# Changes to a minibinder for a Deinococcus ASCH domain-containing protein

A helix-borne tryptophan, lying near an exposed strand, marked the site on the target, an ASCH domain-containing protein from Deinococcus. All structures and outcomes here were computed rather than measured.

Target sequence: MNSAGAPGAPVTVRRTLNRVHSGDGQLTVDLLSSGEVRFSVTGPDAPPLEGTFGTLEGLMEAVAAHPDVPPALAGALVWELDLLALRGDGPST

Starting binder, 88 residues: SPRLLTEKEREKLYERAKKIVKEYAKSEKLYERLVKNLDEFFEKYVKNFRADNVDLVIMERDGILTIPLRAGDIYGPYAYLANLAELQ

Here is the predicted structure of the unmutated complex.
Amino acid sequence: MNSAGAPGAPVTVRRTLNRVHSGDGQLTVDLLSSGEVRFSVTGPDAPPLEGTFGTLEGLMEAVAAHPDVPPALAGALVWELDLLALRGDGPST
Amino acid sequence: SPRLLTEKEREKLYERAKKIVKEYAKSEKLYERLVKNLDEFFEKYVKNFRADNVDLVIMERDGILTIPLRAGDIYGPYAYLANLAELQ
């Protein structure tokens, strides 16, 4: 029903959902104004890498399986979700 | 085989961790609190951690910072560093 953006409008970052730092590398997950989610990987020894997906679940699956995402960053993102799921069961943060 | 980290290795991880948390510190007060939590994590866990190949991971989501110590495919000790919204 609701559109995240008008046709022809520039896509912008609405909010950064996750940031993971491992070694000199960084992975970010952004919510875009289109409603899509995007990961970005940066590091000193590789060109920037990114991908855009319709759902966070799809993004997470793609990151976990991506041959060019450093395993430390992919693993940390998955592990963060497990930590947050454990905390989400409690009444406080 | 796993061994205690050298002083140089611990210093390198610590300085890297400080640089990362500085990116999130919108005030000197928040930075001081983040550094205090890093100090406690390093004294309690990193000082005696045995690994051949270790990395320090810092994760942020919805203003919540956490720090696990990673050796290979295994995550070791972990700390809840801060909720940035509560400390602003």
């Amino acid at each position: 029903m609701n559109s995240a953006g008008a046709p022809g409008a520039p896509v912008t970052v609405r909010r950064t959902l996750n940031r993971v730092h491992s070694g000199d590398g960084q992975l970010t997950v952004d919510l875009l104004s289109s409603g899509e989610v995007r990961f970005s990987v940066t590091g000193p020894d590789a060109p920037p890498l990114e991908g855009t997906f319709g759902t966070l679940e799809g993004l997470m699956e793609a990151v976990a399986a991506h041959p060019d995402v450093p395993p430390a960053l992919a693993g940390a993102l998955v592990w963060e979700l497990d930590l947050l799921a454990l905390r989400g069961d409690g009444p406080s943060t | 085989s796993p061994r205690l980290l050298t002083e140089k290795e611990r210093e390198k991880l610590y300085e890297r961790a400080k640089k990362i948390v500085k990116e999130y510190a919108k005030s000197e007060k928040l930075y001081e609190r983040l550094v205090k939590n890093l100090d406690e994590f390093f004294e309690k866990y990193v000082k005696n951690f045995r690994a051949d190949n270790v990395d320090l991971v810092i994760m942020e989501r919805d203003g919540i910072l956490t720090i696990p110590l990673r050796a290979g495919d295994i995550y070791g000790p972990y700390a809840y560093l801060a909720n940035l919204a509560e400390l602003q």

The binder's first strand paired with the backbone of target Arg19 and His21, its first helix lay against their side chains, and its strands covered target Trp79. Each variant was made from the incumbent, the best design so far. Residues belong to the binder unless marked as the target's.

## Tyr24 to Asp, Pro68 to Phe, Arg70 to Glu

Given these changes, the model expected diminished binding. No reliable pose emerged. Tyr24 had packed against target Arg19 and hydrogen-bonded to target His21, a reach aspartate probably lacked. Pro68 and Arg70 had touched target Trp79 and Ala72, so any of the three could have mattered.

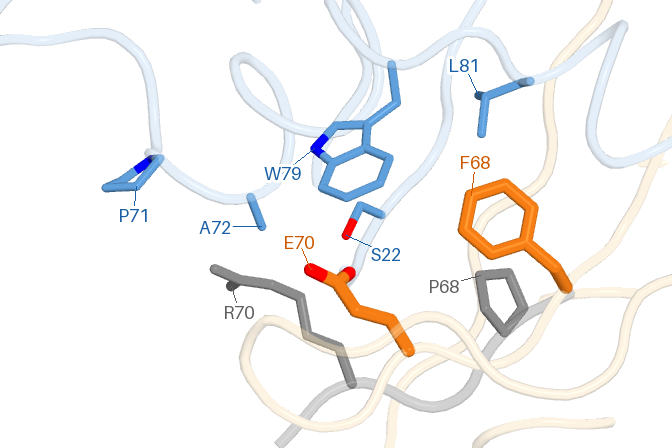
Arg70 to Glu and Pro68 to Phe near target Ala72 and Trp79, with old side chains gray, new ones orange and target residues blue. Here and below, any dashes link polar atoms that lie close in one sampled model; the text goes by what most predictions agree on, which may be fewer bonds.

## Tyr24 to Ala, Asp55 to Asn, Arg61 to Ala

Of the two, incumbent and variant, the better predicted binder was the incumbent by far. The variant could not be placed reliably. Alanines removed the Tyr24 ring and the arginine lying against target Asn18, Glu80 and Leu84, while asparagine neutralized a hydrogen-bond partner of target Ser22 and Gly23.

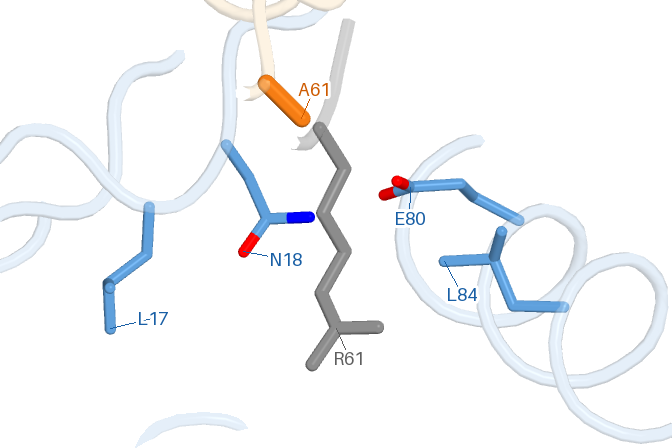
Arg61 to Ala, overlaid on the earlier pose, near target Asn18, Glu80 and Leu84.

## Arg16 to Lys, Ile20 to Val, Asp55 to Val

In predicted binding, this was a large step backward, leaving no dependable pose. Arg16 had only grazed the target, while Ile20 had rested on target His21. Valine could not reproduce the hydrogen bonds of Asp55, one plausible cause.

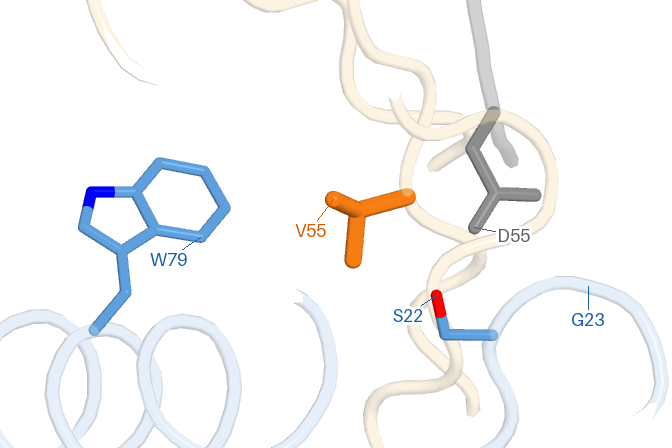
Asp55 to Val, overlaid on the earlier pose, near target Ser22 and Gly23.

## Glu23 to Gln, Glu60 to Tyr

Against the incumbent, this pair was logged as far better in predicted binding, and it was carried forward. Tyr60 kept the backbone hydrogen bond to target Arg19 and added packing against target Thr16 and Arg19, suggesting that a broad ring covered the neighboring strand better than glutamate. Position 23 still only brushed target His21 and Gln26. Elsewhere, Tyr24 traded packing for a hydrogen bond to target Arg19, and Ile58 settled against target His21.

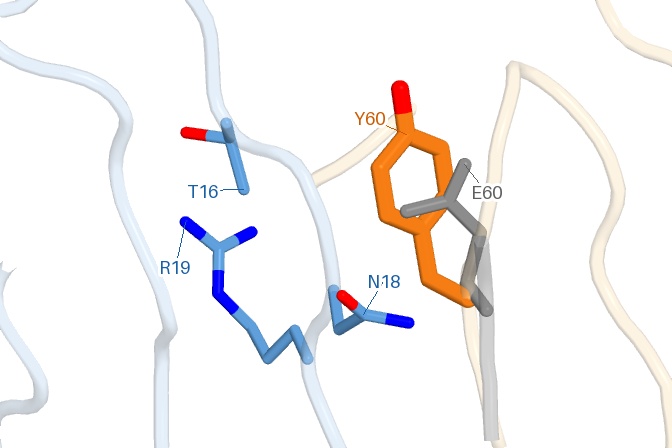
Glu60 to Tyr beside target Thr16, Asn18 and Arg19.

## Ile20 to Trp, Pro68 to Ile, Tyr78 to Arg

Computed against the incumbent, the outcome was about flat, and the changes were not kept. In a shifted pose, Trp20 spread from target His21 onto target Ser22 and Gly23. That gain may have offset the packing that positions 68 and 78 lost with target Trp79 and Leu83.

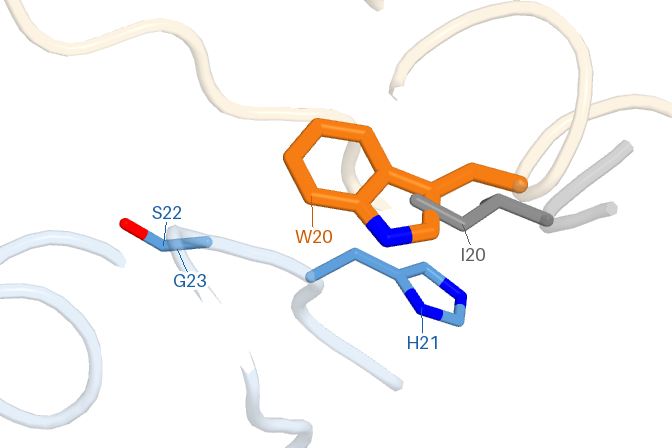
Ile20 to Trp beside target His21, Ser22 and Gly23.

## Arg70 to Val, Ile74 to Leu, Tyr78 to Trp

Given these changes, the model expected essentially unaltered binding, so the incumbent stayed. None of the new side chains made steady contact. Arg70 had been marginal in this incumbent and Ile74 unengaged, and the contact of Tyr78 with target Leu83 appeared dispensable.

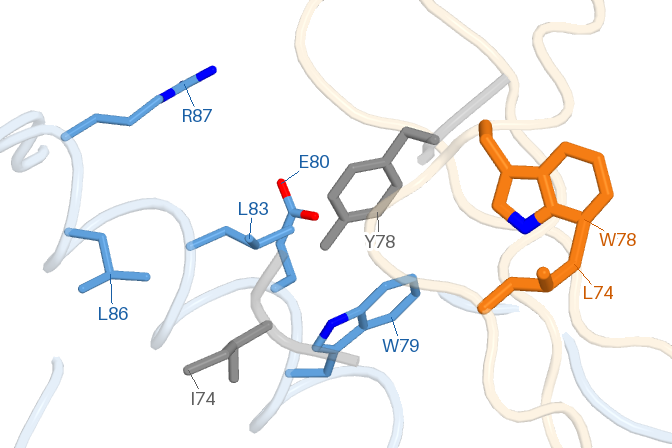
Tyr78 to Trp and Ile74 to Leu near target Trp79 and Leu83.

## Ile20 to Glu, Arg61 to Leu

Between this variant and the incumbent, the prediction strongly favored the incumbent. No trustworthy pose formed. Glutamate put a charge where isoleucine had covered target His21. Leucine replaced an arginine that touched target Leu84 and might have complemented nearby target Glu80.

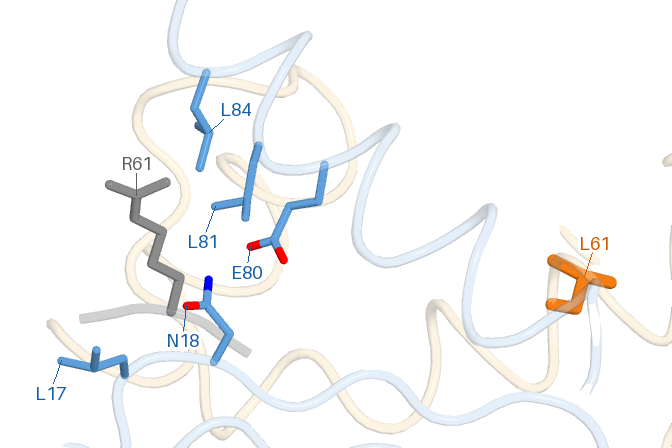
Arg61 to Leu, overlaid on the earlier pose, near target Glu80 and Leu84.

## Ile20 to Ser, Arg70 to Met

For modelled binding, this pair was a large setback. Ser20 still touched target His21 and bonded to the backbone of target Gly23, while Met70 only skimmed target Ala76. However, the pose shifted and Asp55 lost its hold on target Ser22. The new hydrogen bond apparently did not repay the rearrangement.

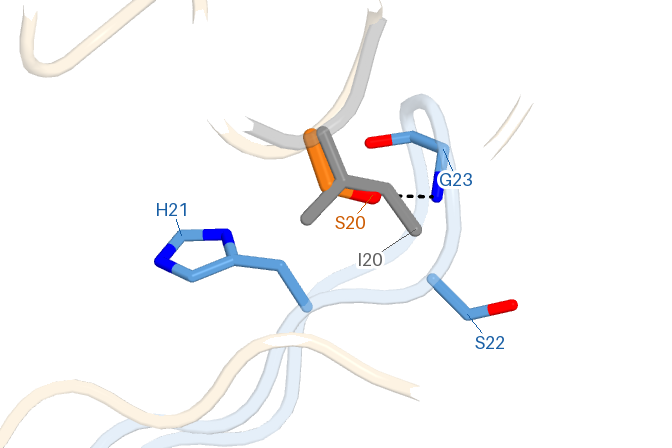
Ile20 to Ser near target His21 and Gly23, with the old binder overlaid on the new pose.

## Tyr24 to Trp, Val57 to Leu

The prediction for this pair came in far below the incumbent, without a reliable pose. Tryptophan lacked the hydroxyl of Tyr24, which had hydrogen-bonded to target Arg19 and His21. Leucine enlarged a residue that had only grazed the target, so crowding was also possible.

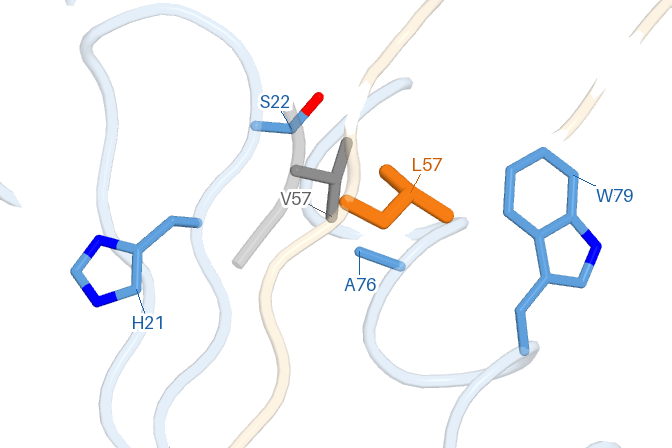
Val57 to Leu near target His21, Ser22 and Ala76.

## Val21 to Phe, Pro68 to Phe, Ala85 to Lys

Computed against the incumbent, the outcome was positive for binding, and all three changes were carried forward. Proline had touched target Trp79, whereas Phe68 reached target Leu83 too, plausibly covering more of that hydrophobic face. Positions 21 and 85 made no steady contact before or after. Arg70 gained hydrogen bonds to target Ser22 and Ala72, and Gln23 to target Gln26, although Asp62 lost its salt bridge to target Arg15. Phe68 could not take sole credit, and it had not rescued the first variant.

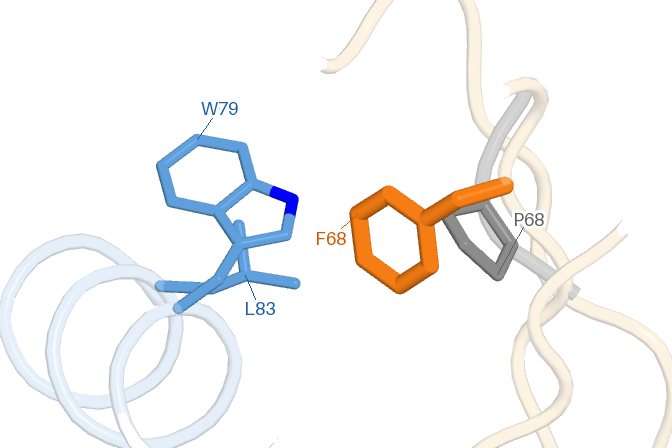
Pro68 to Phe beside target Trp79 and Leu83.

## Ile20 to Ser, Tyr60 to His

Given this pair, the model expected greatly diminished binding and found no dependable pose. Both side chains became smaller and more polar, probably thinning the cover over target Thr16, Arg19 and His21.

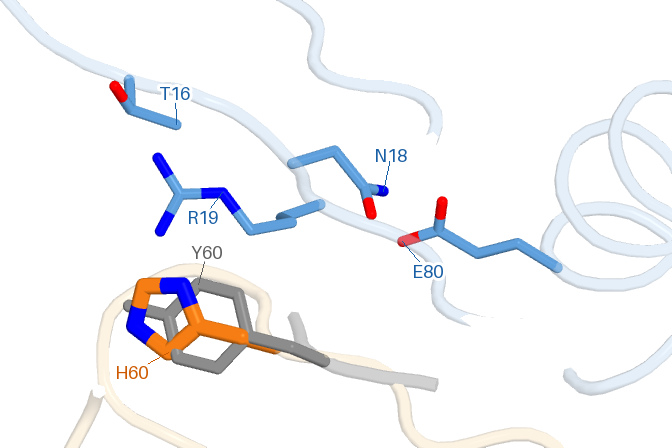
Tyr60 to His near target Thr16 and Arg19.

## Ile20 to Asn, Asp55 to Asn, Tyr60 to Asn

Of the two designs, the much better predicted binder was the incumbent. The variant's placement was uncertain. Short amides were presumably poor substitutes for two packing side chains along the target strand and for the carboxylate at target Ser22 and Gly23.

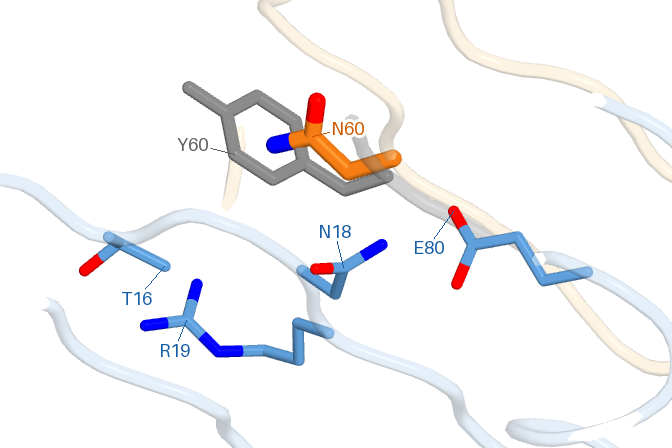
Tyr60 to Asn, overlaid on the earlier pose, near target Thr16 and Arg19.

## Ala51 to Gly, Arg70 to Val, Tyr75 to Phe

In predicted binding, this was a step backward. Phe75 still lay against target Trp79 but, lacking a hydroxyl, lost the bond to the backbone of target Ala76. Val70 gave up the bonds to target Ser22 and Ala72. That change had been tolerated earlier, perhaps because arginine had not yet formed them. Position 51 stayed out of contact.

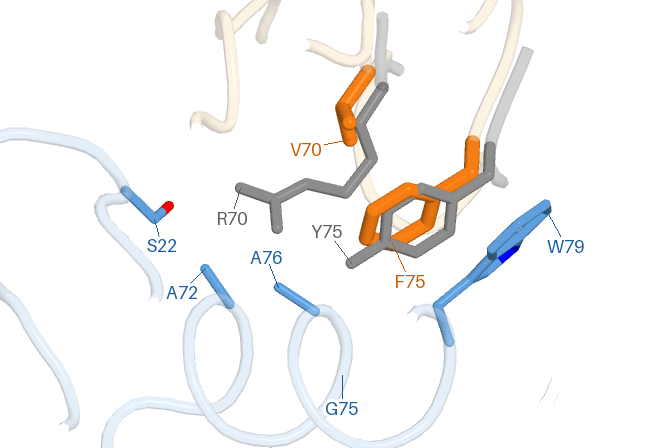
Tyr75 to Phe and Arg70 to Val near target Ser22, Ala72, Ala76 and Trp79.

## Tyr60 to Glu, Ala79 to Ser

Against the incumbent, this pair was logged as far worse in predicted binding. Glu60 kept the backbone bond but lost the packing against target Thr16 and Arg19. Since binder position 79 made no steady contact either way, the reversal supported Tyr60 as the main source of the earlier large gain.

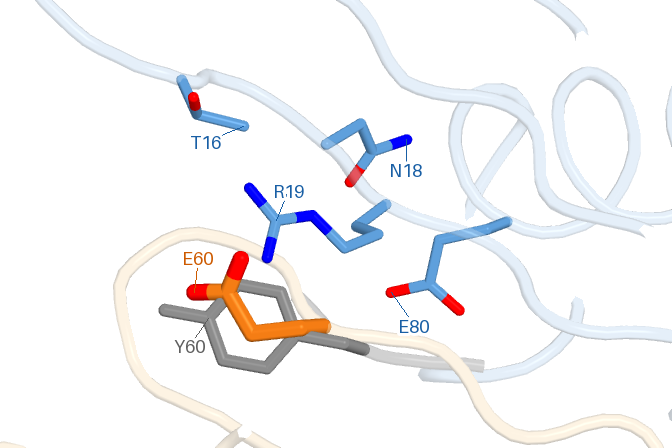
Tyr60 to Glu beside target Thr16 and Arg19.

## Tyr60 to Phe, Arg70 to Lys, Tyr75 to Ala

The computed outcome was negative for binding. Phe60 preserved the ring's packing and also touched target Asn18, so the cost more likely lay elsewhere. Lys70 only brushed target Ala72, with none of arginine's hydrogen bonds, and Ala75 lost the bond to target Ala76.

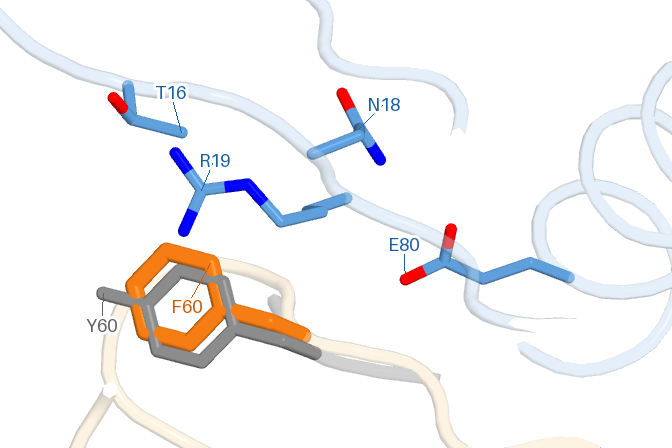
Tyr60 to Phe beside target Thr16, Asn18 and Arg19.

## Ile58 to Thr, Arg70 to Tyr

With these changes, the model expected weaker binding. Thr58 retained both backbone pairing and packing with target His21. Tyr70 touched target Ala72 but made neither of arginine's hydrogen bonds, again suggesting that those mattered.

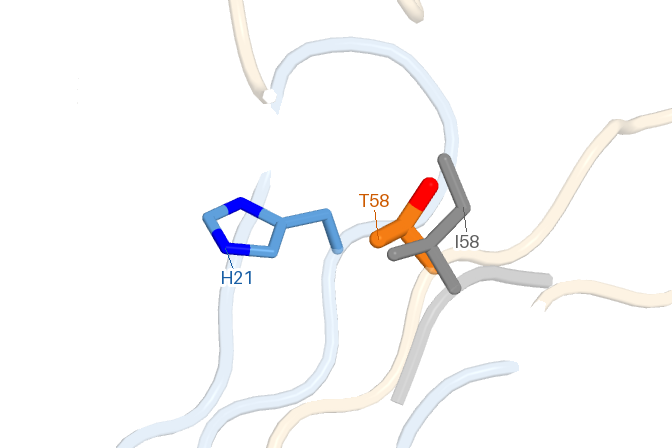
Ile58 to Thr beside target His21.

## Ile20 to Arg, Met59 to Arg, Asp62 to Gly

Between variant and incumbent, the better predicted binder was the incumbent by a wide margin. Met59 had nestled among target Val20, Ala76, Trp79 and Glu80. Arg59 kept packing only with the first, though it bonded to the backbone of the second, and its charge probably suited this largely nonpolar hollow poorly. The pose shifted, Arg20 added hydrogen bonds to target His21 and Asp24, and position 62 remained peripheral.

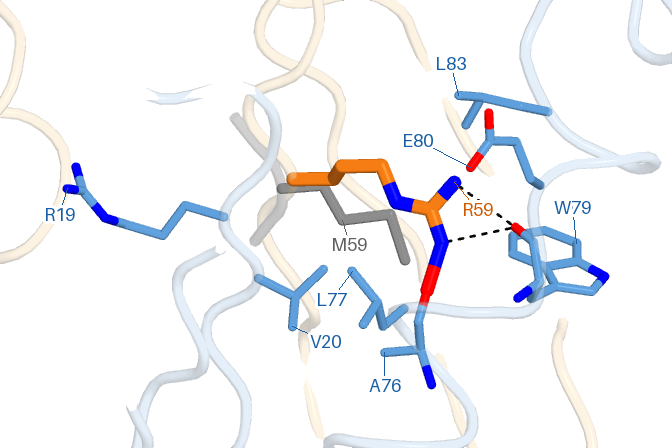
Met59 to Arg among target Val20, Ala76, Trp79 and Glu80.

## Met59 to Ile, Phe68 to His

In predicted binding, this pair was neither a clear gain nor a loss, and it was not kept. Ile59 packed only against target Val20 and Glu80. His68 lost target Leu83 but stayed on target Trp79 and hydrogen-bonded to it. That bond and a new salt bridge from Arg61 to target Glu80 may have compensated.

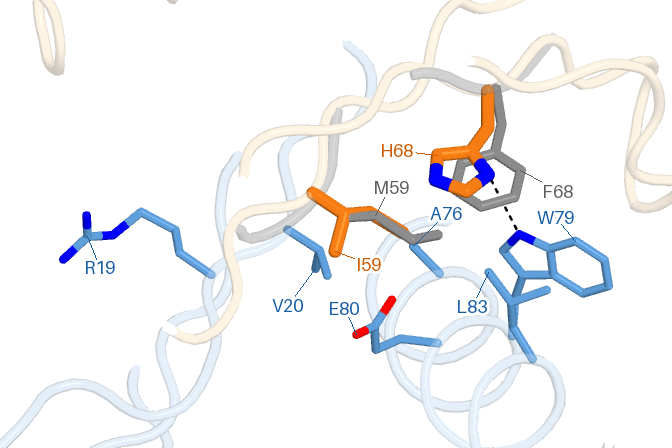
Met59 to Ile and Phe68 to His near target Val20, Trp79 and Glu80.

## The final design

The overall best carried Val21 to Phe, Glu23 to Gln, Glu60 to Tyr, Pro68 to Phe and Ala85 to Lys. It was predicted to bind far better than the start, with a confidently modelled interface.

Final sequence: SPRLLTEKEREKLYERAKKIFKQYAKSEKLYERLVKNLDEFFEKYVKNFRADNVDLVIMYRDGILTIFLRAGDIYGPYAYLANLKELQ

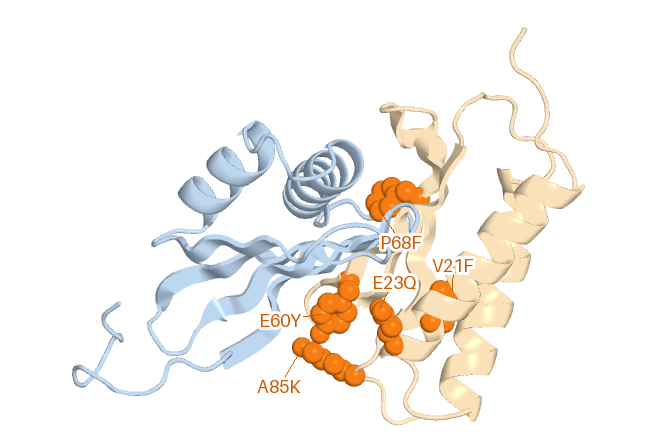
The final complex, with the target pale blue, the binder pale orange and the changed side chains as orange spheres.

Because changes always came in groups, preferences at single positions remained inferences. The predictions favored a strand pairing with target His21 and Arg19 through positions 58 and 60, with tyrosine, or possibly phenylalanine, at 60 and a nonpolar side chain at 59. Around target Trp79 they favored a ring at 68 and Tyr75, with Arg70 bridging target Ser22 and Ala72. Along target Arg19 to Gly23 they favored a sizeable hydrophobic residue at 20 and hydrogen bonds from Tyr24 and Asp55. Position 78 appeared tolerant.

The predictions argued against small or charged residues at 20, smaller polar residues at 60, a charge at 59, and replacing Tyr24, Asp55, Arg61 or a hydrogen-bonded Arg70.